# Shaping an antibody Fv against an SRPBCC family protein

The target is an SRPBCC family protein from Thermoleophilia, or possibly one domain of it: MAEWELSVEVAVPPDQAWELVGDPVGVPRWFPKYVSASLDGAMRTLVRDDGGELVEELLERDDARRHYAYAVVSGAPVASHRASFEVQAVGDGSRIVWWTRTEPQDPAVDMESRLRPGQEAGLERMKAVLEGTLTSE

The starting binder is an antibody Fv with heavy and light variable domains: VH: QVQLKQSGAELMKPGASVKISCKATGYTFTLGGMEWVKQRPGHGLEWIGEIFLKRGYTNYNEKFKGKATLTADTSSNTAYMQLSSLTSEDSAVYYCARVDVGEGSWDGDDYFEFWGQGTSVTVSS VL: DIQLTQSPASLSASVGETVTITCRASGNVFRYLAWYQQKQGKSPQLLVYNANSLADGVPSRFSGSGSGTQYSLKINSLQPEDFGNYYCQHHYLKPYTFGGGTKLELK

Predicted complex (target, then binder):
């Protein structure tokens, strides 16, 4: 069982950041290994650029707190995987917080080391999208 | 242990097509993907494309679209690359390579851990 | 497409020396960067993935580092078997690309 939290500060107000972060099917806008996202009830399907599918269940959503949680159902090598996004006010801007708790299927795997680079890339891309600095390439 | 065994060297005429095979052993063939790489003397390494069998996806470097066609036969655990309309620029060593993963590239593991021995293609000018 | 520029293109060194090879990306690759060694007439061999993770069986004298657009491969205390060609490769967004290579030769 590994648990960690990543964050990025962005120069936009919290409700503006939440419009991107809190959109459960907006994942491809900031996480480019996922090329599409769809939602059927509480079940989110993310399609990767290799055709693999990640299926997640949306667990908790509170727009007043700018928070939602989800868990992996299938498509990842985990025994369990739960995460959340939250957008906090910081001065005139925001902090986007991505919390993760996971247990790999193979207990010898260091899941934080495998996931952290992609999560950092995703947060940096959220920042670029929100601040209008994303290049068109 | 993962092993990739490629078909032998090919001497080809301009305008012909060639099909290179890459037989995989030591893992479940339909999990993950097979990558293809071109190496010409003095030109380094170029990624051609990849095939992922679980979902039937292929991705090509735009430079090689129309030149390379990637296929696989799961009954023989063999991936193939066909090169069409051969020219002298296609003379190279071609490698198949593979990541060692179970569910595709879920966690950013698209580095090329296992390599075939290479297949030399020579196109007479 | 992200392009990778390796420096130097060639390097002469003696056994026991420490060398550093660099790889600059035209855009952020978020530590999705690998290093390969290729000896004359052989297939490439993975040394490092995810910028700083050593592949199985790679001696600890090899180390990778970097973030953003700047990455390095360091080889401490060179051994005779370390001479050959080195390539960086990003495994971030398709198309994957390789650096132009660095030839490491015995001085």
């Amino acid at each position: 069982m590994a648990e960690w939290e990543l964050s990025v500060e962005v120069a936009v107000p919290p409700d503006q950041a939440w419009e991107l972060v809190g959109d459960p099917v907006g994942v491809p806008r900031w996480f480019p290994k996922y090329v599409s996202a769809s939602l059927d009830g509480a079940m989110r399907t993310l399609v990767r650029d290799d055709g693999g599918e990640l299926v997640e269940e949306l667990l908790e959503r509170d727009d007043a707190r700018r928070h939602y949680a989800y868990a992996v159902v299938s498509g990842a090598p985990v025994a369990s995987h739960r995460a959340s996004f939250e957008v906090q006010a910081v001065g005139d801007g925001s902090r986007i917080v991505w919390w993760t708790r996971t247990e790999p299927q193979d207990p010898a795997v260091d899941m934080e080391s495998r996931l952290r680079p992609g999560q950092e890339a995703g947060l940096e891309r959220m920042k670029a999208v929100l601040e209008g600095t994303l290049t068109s390439e | 242990q993962v092993q990739l065994k490629q078909s032998g060297a090919e001497l080809m005429k301009p305008g012909a097509s060639v099909k290179i095979s890459c037989k995989a052993t030591g893992y479940t063939f339909t999990l993950g993907g097979m990558e293809w790489v071109k190496q010409r003397p003095g030109h380094g390494l170029e990624w051609i494309g990849e095939i992922f069998l679980k979902r039937g996806y292929t991705n090509y470097n735009e430079k090689f679209k129309g030149k390379a066609t990637l296929t696989a036969d799961t009954s023989s655990n063999t991936a193939y690359m066909q090169l069409s309309s051969l020219t002298s620029e296609d003379s190279a060593v071609y490698y198949c390579a593979r990541v060692d993963v179970g569910e595709g590239s879920w966690d950013g593991d698209d580095y090329f851990e296992f390599w075939g021995q290479g297949t030399s293609v020579t196109v007479s000018s | 497409d992200i392009q990778l520029t390796q420096s130097p293109a060639s390097l002469s060194a003696s056994v026991g020396e420490t060398v550093t090879i660099t790889c600059r990306a035209s855009g952020n690759v978020f530590r999705y960067l690998a290093w390969y060694q290729q000896k004359q007439g052989k297939s490439p061999q993975l040394l490092v993935y995810n910028a700083n993770s050593l592949a199985d069986g790679v001696p600890s004298r090899f180390s990778g580092s970097g973030s953003g657009t700047q990455y390095s491969l360091k080889i401490n205390s060179l051994q005779p078997e370390d001479f050959g060609n080195y390539y960086c490769q990003h495994h971030y967004l398709k198309p994957y690309t390789f650096g132009g290579g660095t030839k490491l030769e015995l001085k």

The site on the target includes a helical stretch bearing Pro117, Ala121, Glu124 and Arg125, a loop from Phe31 to Tyr34, a turn at Asp49 and Asp50, and nonpolar residues such as Leu54, Val72 and Pro77. Binder residues are always marked heavy or light, and unmarked residues belong to the target. Numbering is sequential along each chain and follows no antibody scheme.

All structures and binding effects here are computed predictions, and none is an experimental finding. Each variant is compared with the baseline, the best design so far.

## Heavy Gly108Trp and light Phe30Met

Are heavy Gly108Trp and light Phe30Met, taken together, neutral as far as binding goes? Yes, the pair is predicted to be about neutral.

One mutation adds a large ring to CDR-H3, and the other replaces a CDR-L1 ring with a flexible chain. Neither the starting design nor this variant can be placed reliably on the target, so there are no contacts to interpret. The starting design remains the baseline.

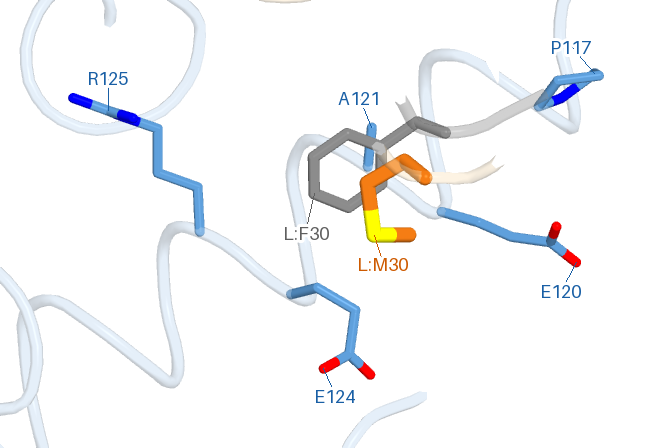
Light Phe30Met is shown with the old side chain gray, the new one orange, and target residues including Ala121, Glu124 and Arg125 blue. Dashes in these pictures mark polar contacts in a single prediction; some don't hold up in repeat predictions, and the text doesn't count them.

## Light Tyr32Phe

How would you characterise the binding outcome of light Tyr32Phe? Predicted binding improves.

With one hydroxyl removed from CDR-L1, the binder takes up a well-defined position, with light Phe32 resting against Pro117 and Gly118. Neither offers a side-chain hydrogen bond, so a plain hydrophobic ring plausibly suits this part of the helix better. This variant becomes the baseline.

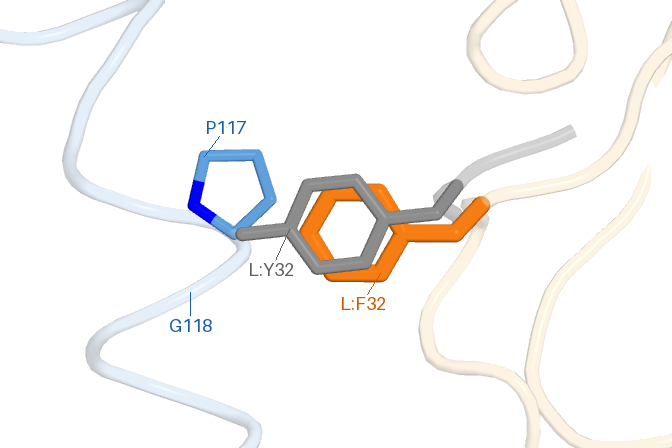
Light Tyr32Phe appears beside target Pro117 and Gly118.

## Light Phe30Pro

What does light Phe30Pro do to how well the binder recognises the target? Modelled recognition suffers badly.

In the baseline, light Phe30 lies against Ala121 and Glu124, further along the same helix. With proline, no dependable binding arrangement emerges. Losing the aromatic surface and constraining the loop backbone could both contribute, and the mutation is dropped.

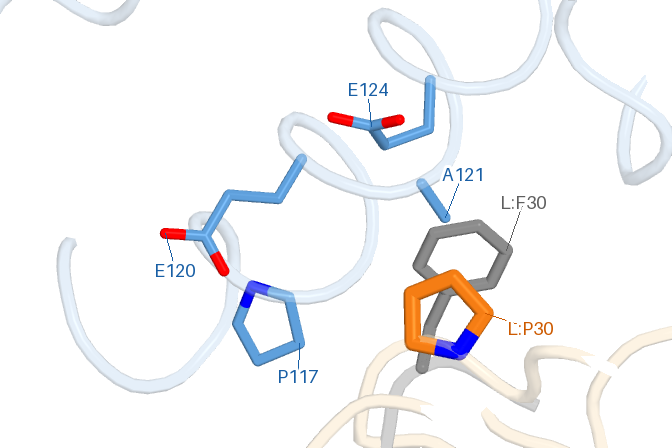
Light Phe30Pro is drawn with target Pro117, Glu120, Ala121 and Glu124.

## Light Phe30Tyr

Would light Phe30Tyr be a step backward for this binder? Yes, predicted binding worsens sharply.

Tyrosine keeps the ring that meets Ala121 and Glu124 and adds only a hydroxyl, yet on this baseline the binder's placement becomes uncertain. The contacts do not explain so large an effect. The baseline stands.

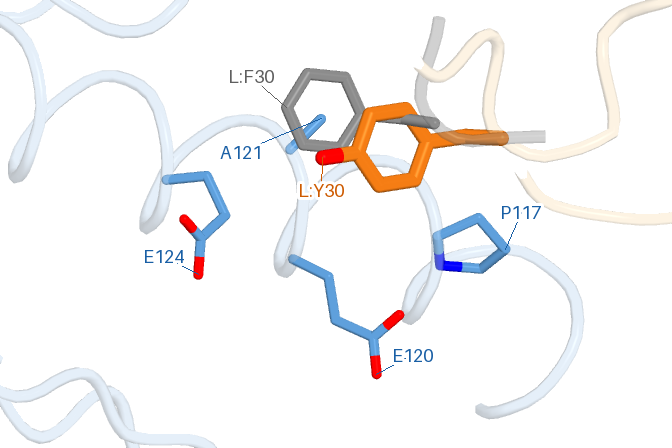
Light Phe30Tyr is shown near target Pro117, Glu120, Ala121 and Glu124.

## Heavy Tyr57Arg

Could heavy Tyr57Arg cost the binder some of its grip? No, the computed grip stays much as before.

In CDR-H2, heavy Tyr57 leans on Asp50 and Gly51, whereas arginine only grazes Val35, Arg48, Asp49 and Gly51 and forms no salt bridge. Heavy Asn59 loses its hydrogen bond to the Asp49 backbone, while light Phe30 gains contact with Arg125. These shifts may roughly cancel, and the mutation is not kept.

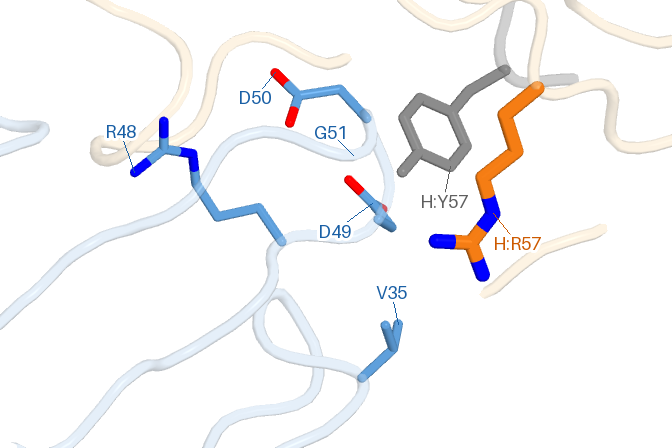
Heavy Tyr57Arg appears with target Val35 and Arg48 through Gly51.

## Light Phe30Asp

Is light Phe30Asp a neutral change for binding? No, it is predicted to be strongly detrimental.

The ring against Ala121 and Glu124 gives way to a short acid, and the complex no longer has a trustworthy geometry. Lost packing and repulsion from Glu124 are both reasonable suspects. The baseline is unchanged.

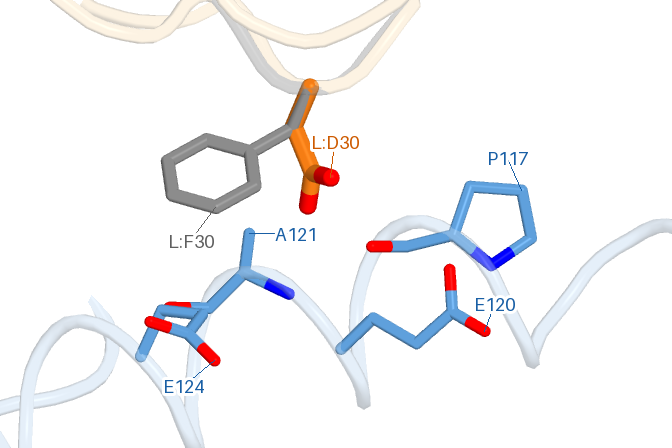
Light Phe30Asp is overlaid on the earlier design's pose, with target Pro117, Glu120, Ala121 and Glu124.

## Light Leu93Phe

How should we describe binding after light Leu93Phe? It is severely impaired in the prediction.

Light Leu93, in CDR-L3, nestles against Pro32. Phenylalanine is also hydrophobic, but it leaves the binder without a clear position. Perhaps the larger, flat ring cannot reproduce the fit of branched leucine, which stays in the baseline.

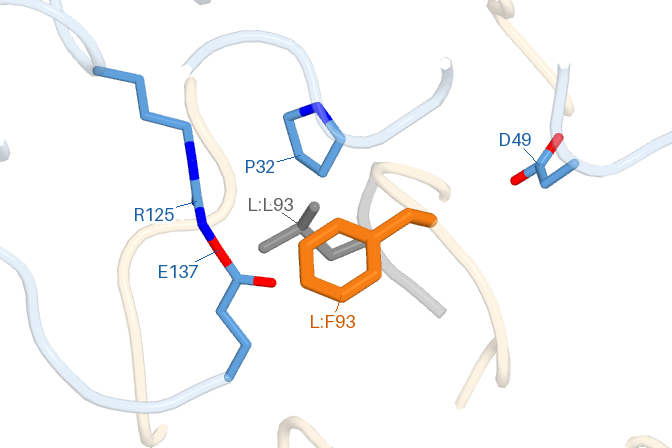
Light Leu93Phe is drawn with target Pro32, Asp49, Arg125 and Glu137.

## Light Phe30Ser

Can you work out how light Phe30Ser affects recognition of the target? Predicted recognition suffers greatly.

Serine is small and polar, with little surface to lay against Ala121 and Glu124, and the binding mode becomes unclear. Since it brings neither a charge nor proline's constraint, losing the ring seems sufficient to do harm. The mutation is discarded.

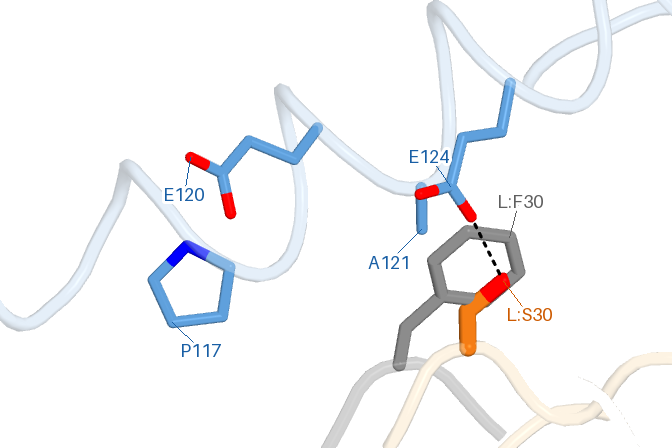
Light Phe30Ser appears near target Pro117, Glu120, Ala121 and Glu124.

## Heavy Arg55Asn and light Lys94Arg

Would heavy Arg55Asn with light Lys94Arg set this binder back? No, the pair is a predicted step forward.

In CDR-H2, heavy Arg55 hydrogen-bonds to the Gly51 backbone, while asparagine merely brushes Asp50, Gly51 and Gly52. In CDR-L3, light Arg94 keeps the salt bridge that lysine makes with Asp49, though not its close packing. Elsewhere, heavy Trp106 gains contact with Arg48.

Arginine's broad charged group may pair well with Asp49, and the compact asparagine may fit more easily beside the turn, but neither mutation can be credited alone. Both enter the baseline.

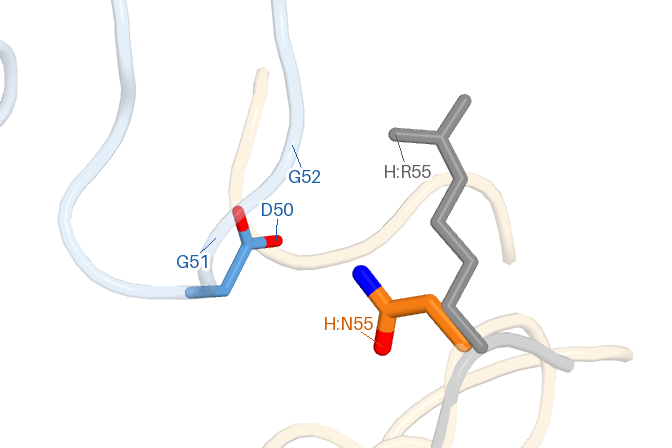
Heavy Arg55Asn is shown with target Asp50, Gly51 and Gly52, the old binder overlaid on the new pose.

## Heavy Glu103Asp

Might heavy Glu103Asp loosen the binder's hold? No, the modelled hold is about the same.

Both acids touch Pro77 from CDR-H3, and the shorter aspartate adds a salt bridge with Arg114. However, heavy Trp106 loses its contact with Arg48, which may offset the gain. The baseline keeps glutamate.

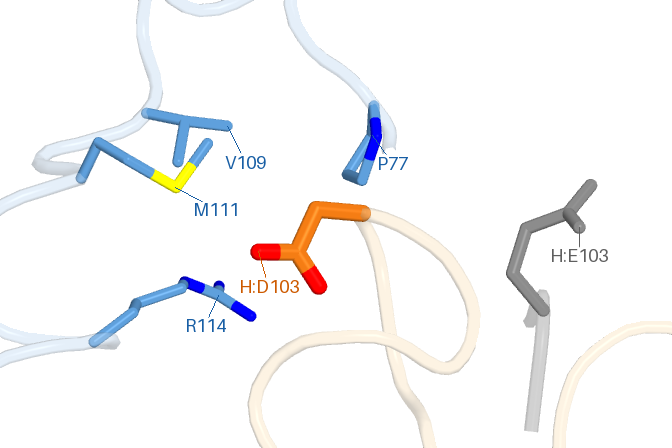
Heavy Glu103Asp is shown with target Pro77, Val109, Met111 and Arg114, the old binder overlaid on the new pose.

## Light Tyr92Arg

As far as binding goes, is light Tyr92Arg neutral? No, it is computed to be highly detrimental.

Light Tyr92, in CDR-L3, makes only glancing contact with Pro32 and Arg125, yet with arginine the binder has no convincing placement. A positive charge near Arg125 may be repelled, or the ring may help support the loop. Tyrosine is retained.

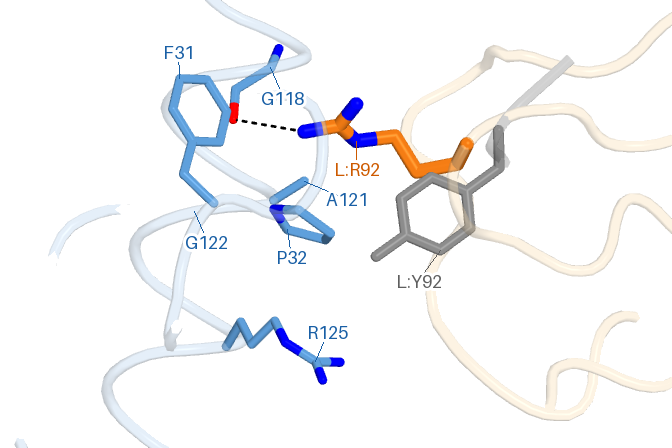
Light Tyr92Arg appears among target residues including Phe31, Pro32, Ala121 and Arg125.

## Light Phe30Tyr on the current baseline

How would you characterise light Phe30Tyr with heavy Asn55 and light Arg94 in place? Predicted binding improves.

Tyrosine lies against Ala121 and Glu124 just as phenylalanine does. Heavy Glu103 loses its packing with Pro77, and light Phe32 its packing with Gly118, so the contacts offer no clear reason for the gain.

The same mutation fares very poorly on the earlier baseline, which differs only at heavy 55 and light 94. Its effect therefore appears to depend on the rest of the interface. Light Tyr30 is carried forward.

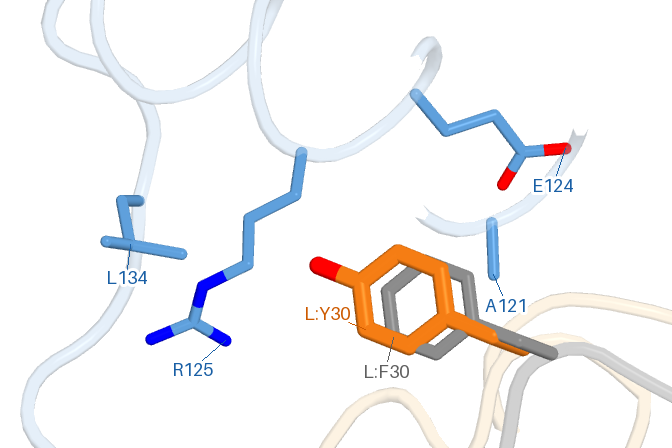
Light Phe30Tyr is drawn with target Ala121, Glu124, Arg125 and Leu134.

## Heavy Phe29Ser

What effect does heavy Phe29Ser have on recognition? Recognition is predicted to suffer.

Neither residue at this CDR-H1 position makes a lasting contact with the target. A phenylalanine here commonly tucks into the antibody and supports the loop, so serine may do its damage indirectly. The baseline keeps the ring.

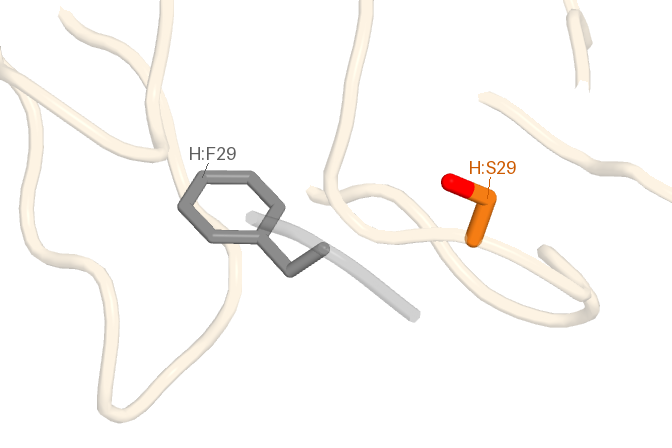
Heavy Phe29Ser is shown with the old binder overlaid on the new pose and no target residue near enough to draw.

## Heavy Glu103Asp on the current baseline

Would heavy Glu103Asp be a step backward now that light Tyr30 is present? No, the prediction makes it a step forward.

Glutamate here only skims Arg48, Gly75 and Ala76, while aspartate skims Val109 and Arg114. An acid near Arg114 may be electrostatically helpful, but no salt bridge appears this time, and the earlier variant has one without benefit. The contacts leave the improvement unexplained. Heavy Asp103 joins the baseline.

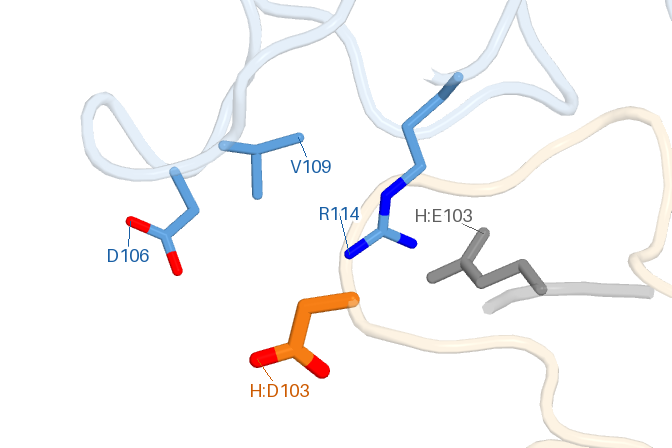
Heavy Glu103Asp appears with target Asp106, Val109 and Arg114, the old binder overlaid on the new pose.

## Heavy Gly108Arg and light Arg31Lys

Could heavy Gly108Arg with light Arg31Lys cost the binder some grip? Yes, the predicted grip loosens.

Light Arg31, in CDR-L1, forms a salt bridge with Glu124 that the shorter lysine does not maintain. In CDR-H3, heavy Gly108 has no consistent partner, and arginine there just reaches Lys33, a like charge. The backbone of light Tyr92 also loses its hydrogen bond to Lys33. Either mutation could be responsible, and neither is kept.

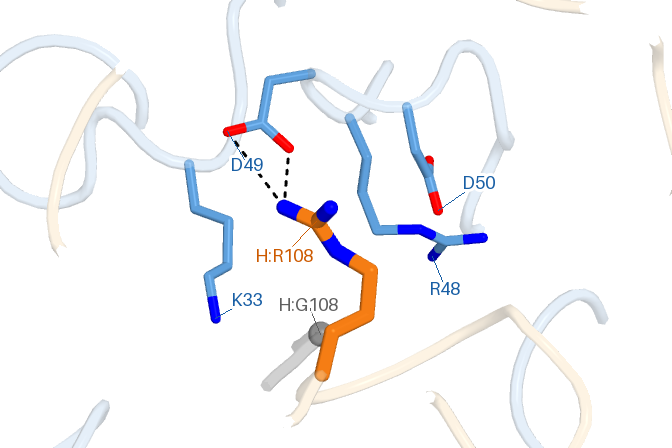
Heavy Gly108Arg is drawn with target Lys33, Arg48, Asp49 and Asp50.

## Light Leu93Lys

Is light Leu93Lys neutral for binding? No, it is expected to be very detrimental.

Lysine gives up leucine's contact with Pro32 and lies against Glu137 instead. Light Tyr92 gains contact with Pro32 but loses its backbone hydrogen bond to Lys33. Together with the phenylalanine variant, this suggests that the position needs both leucine's nonpolar character and its shape. The baseline stands.

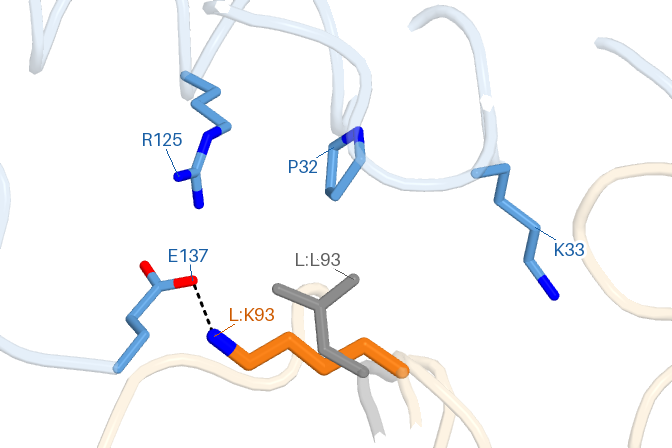
Light Leu93Lys appears with target Pro32, Lys33, Arg125 and Glu137.

## Light Phe32Leu

What is the binding outcome of light Phe32Leu? Modelled binding is greatly impaired.

Light Phe32 covers Pro117 and Ala121, whereas leucine scarcely reaches Pro117. Heavy Trp106 also loses its hydrogen bond to Tyr34. A new hydrogen bond from heavy Ser105 to Arg48 and a contact between light Asn50 and Pro117 do not compensate. The helix seems to favour a broad, flat nonpolar ring, and phenylalanine stays.

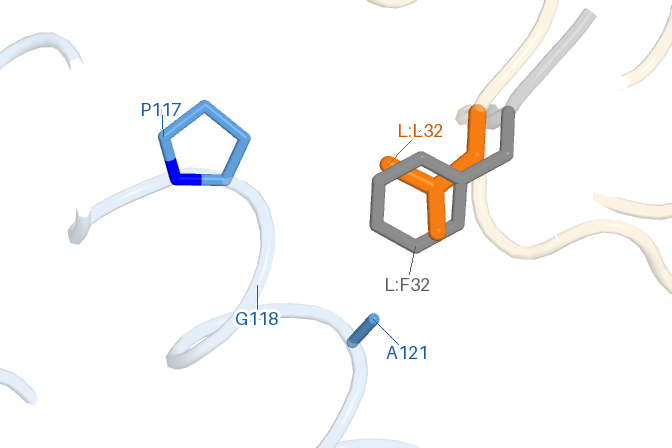
Light Phe32Leu is shown beside target Pro117, Gly118 and Ala121.

## The resulting design

The best design overall carries heavy Arg55Asn and Glu103Asp with light Phe30Tyr, Tyr32Phe and Lys94Arg. It is predicted to bind far better than the start, with a confidently modelled interface.

Its sequence is: VH: QVQLKQSGAELMKPGASVKISCKATGYTFTLGGMEWVKQRPGHGLEWIGEIFLKNGYTNYNEKFKGKATLTADTSSNTAYMQLSSLTSEDSAVYYCARVDVGDGSWDGDDYFEFWGQGTSVTVSS VL: DIQLTQSPASLSASVGETVTITCRASGNVYRFLAWYQQKQGKSPQLLVYNANSLADGVPSRFSGSGSGTQYSLKINSLQPEDFGNYYCQHHYLRPYTFGGGTKLELK

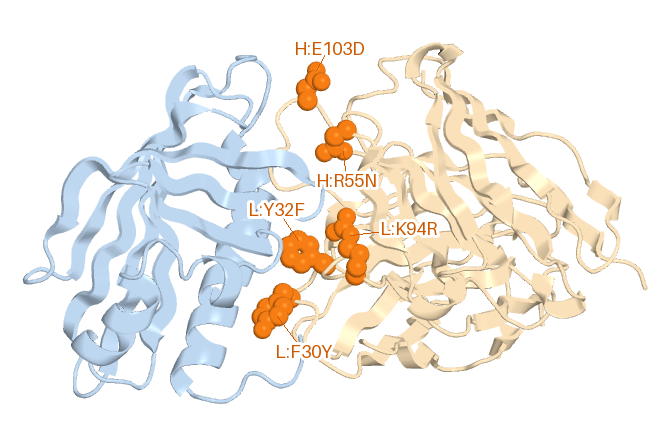
The whole final complex shows the target in pale blue, the binder in pale orange, and side chains that differ from the start as orange spheres.

## What this target wants from a binder

Along the helix, the predictions favour aromatic rings: light Phe32 on Pro117 and Ala121, and light Tyr30 on Ala121, Glu124 and Arg125. Light Arg31 pairs with Glu124 beside them. In CDR-L3, they favour light Tyr92 hydrogen-bonding to Lys33 and Arg125, light Leu93 against Pro32, and a positive residue at light 94 for Asp49, even with Lys33 nearby.

At the acidic turn, heavy Phe52 and Tyr57 supply rings against Asp50, while heavy Asn55 and Asn59 hydrogen-bond to the target backbone. Heavy Trp106 sits among Leu54, Val72, Ala76, Pro77, Val78, His81 and Leu115. It and heavy Asp107 hydrogen-bond to Tyr34, and heavy Asp110 pairs with Lys33, although no variant tests these CDR-H3 residues directly.

The predictions disfavour proline, aspartate or serine at light 30, tyrosine or leucine at light 32, arginine at light 92, phenylalanine or lysine at light 93, and serine at heavy 29. They favour light Tyr30 and heavy Asp103 only once other mutations are present, so a conservative mutation can deserve another look when the baseline changes.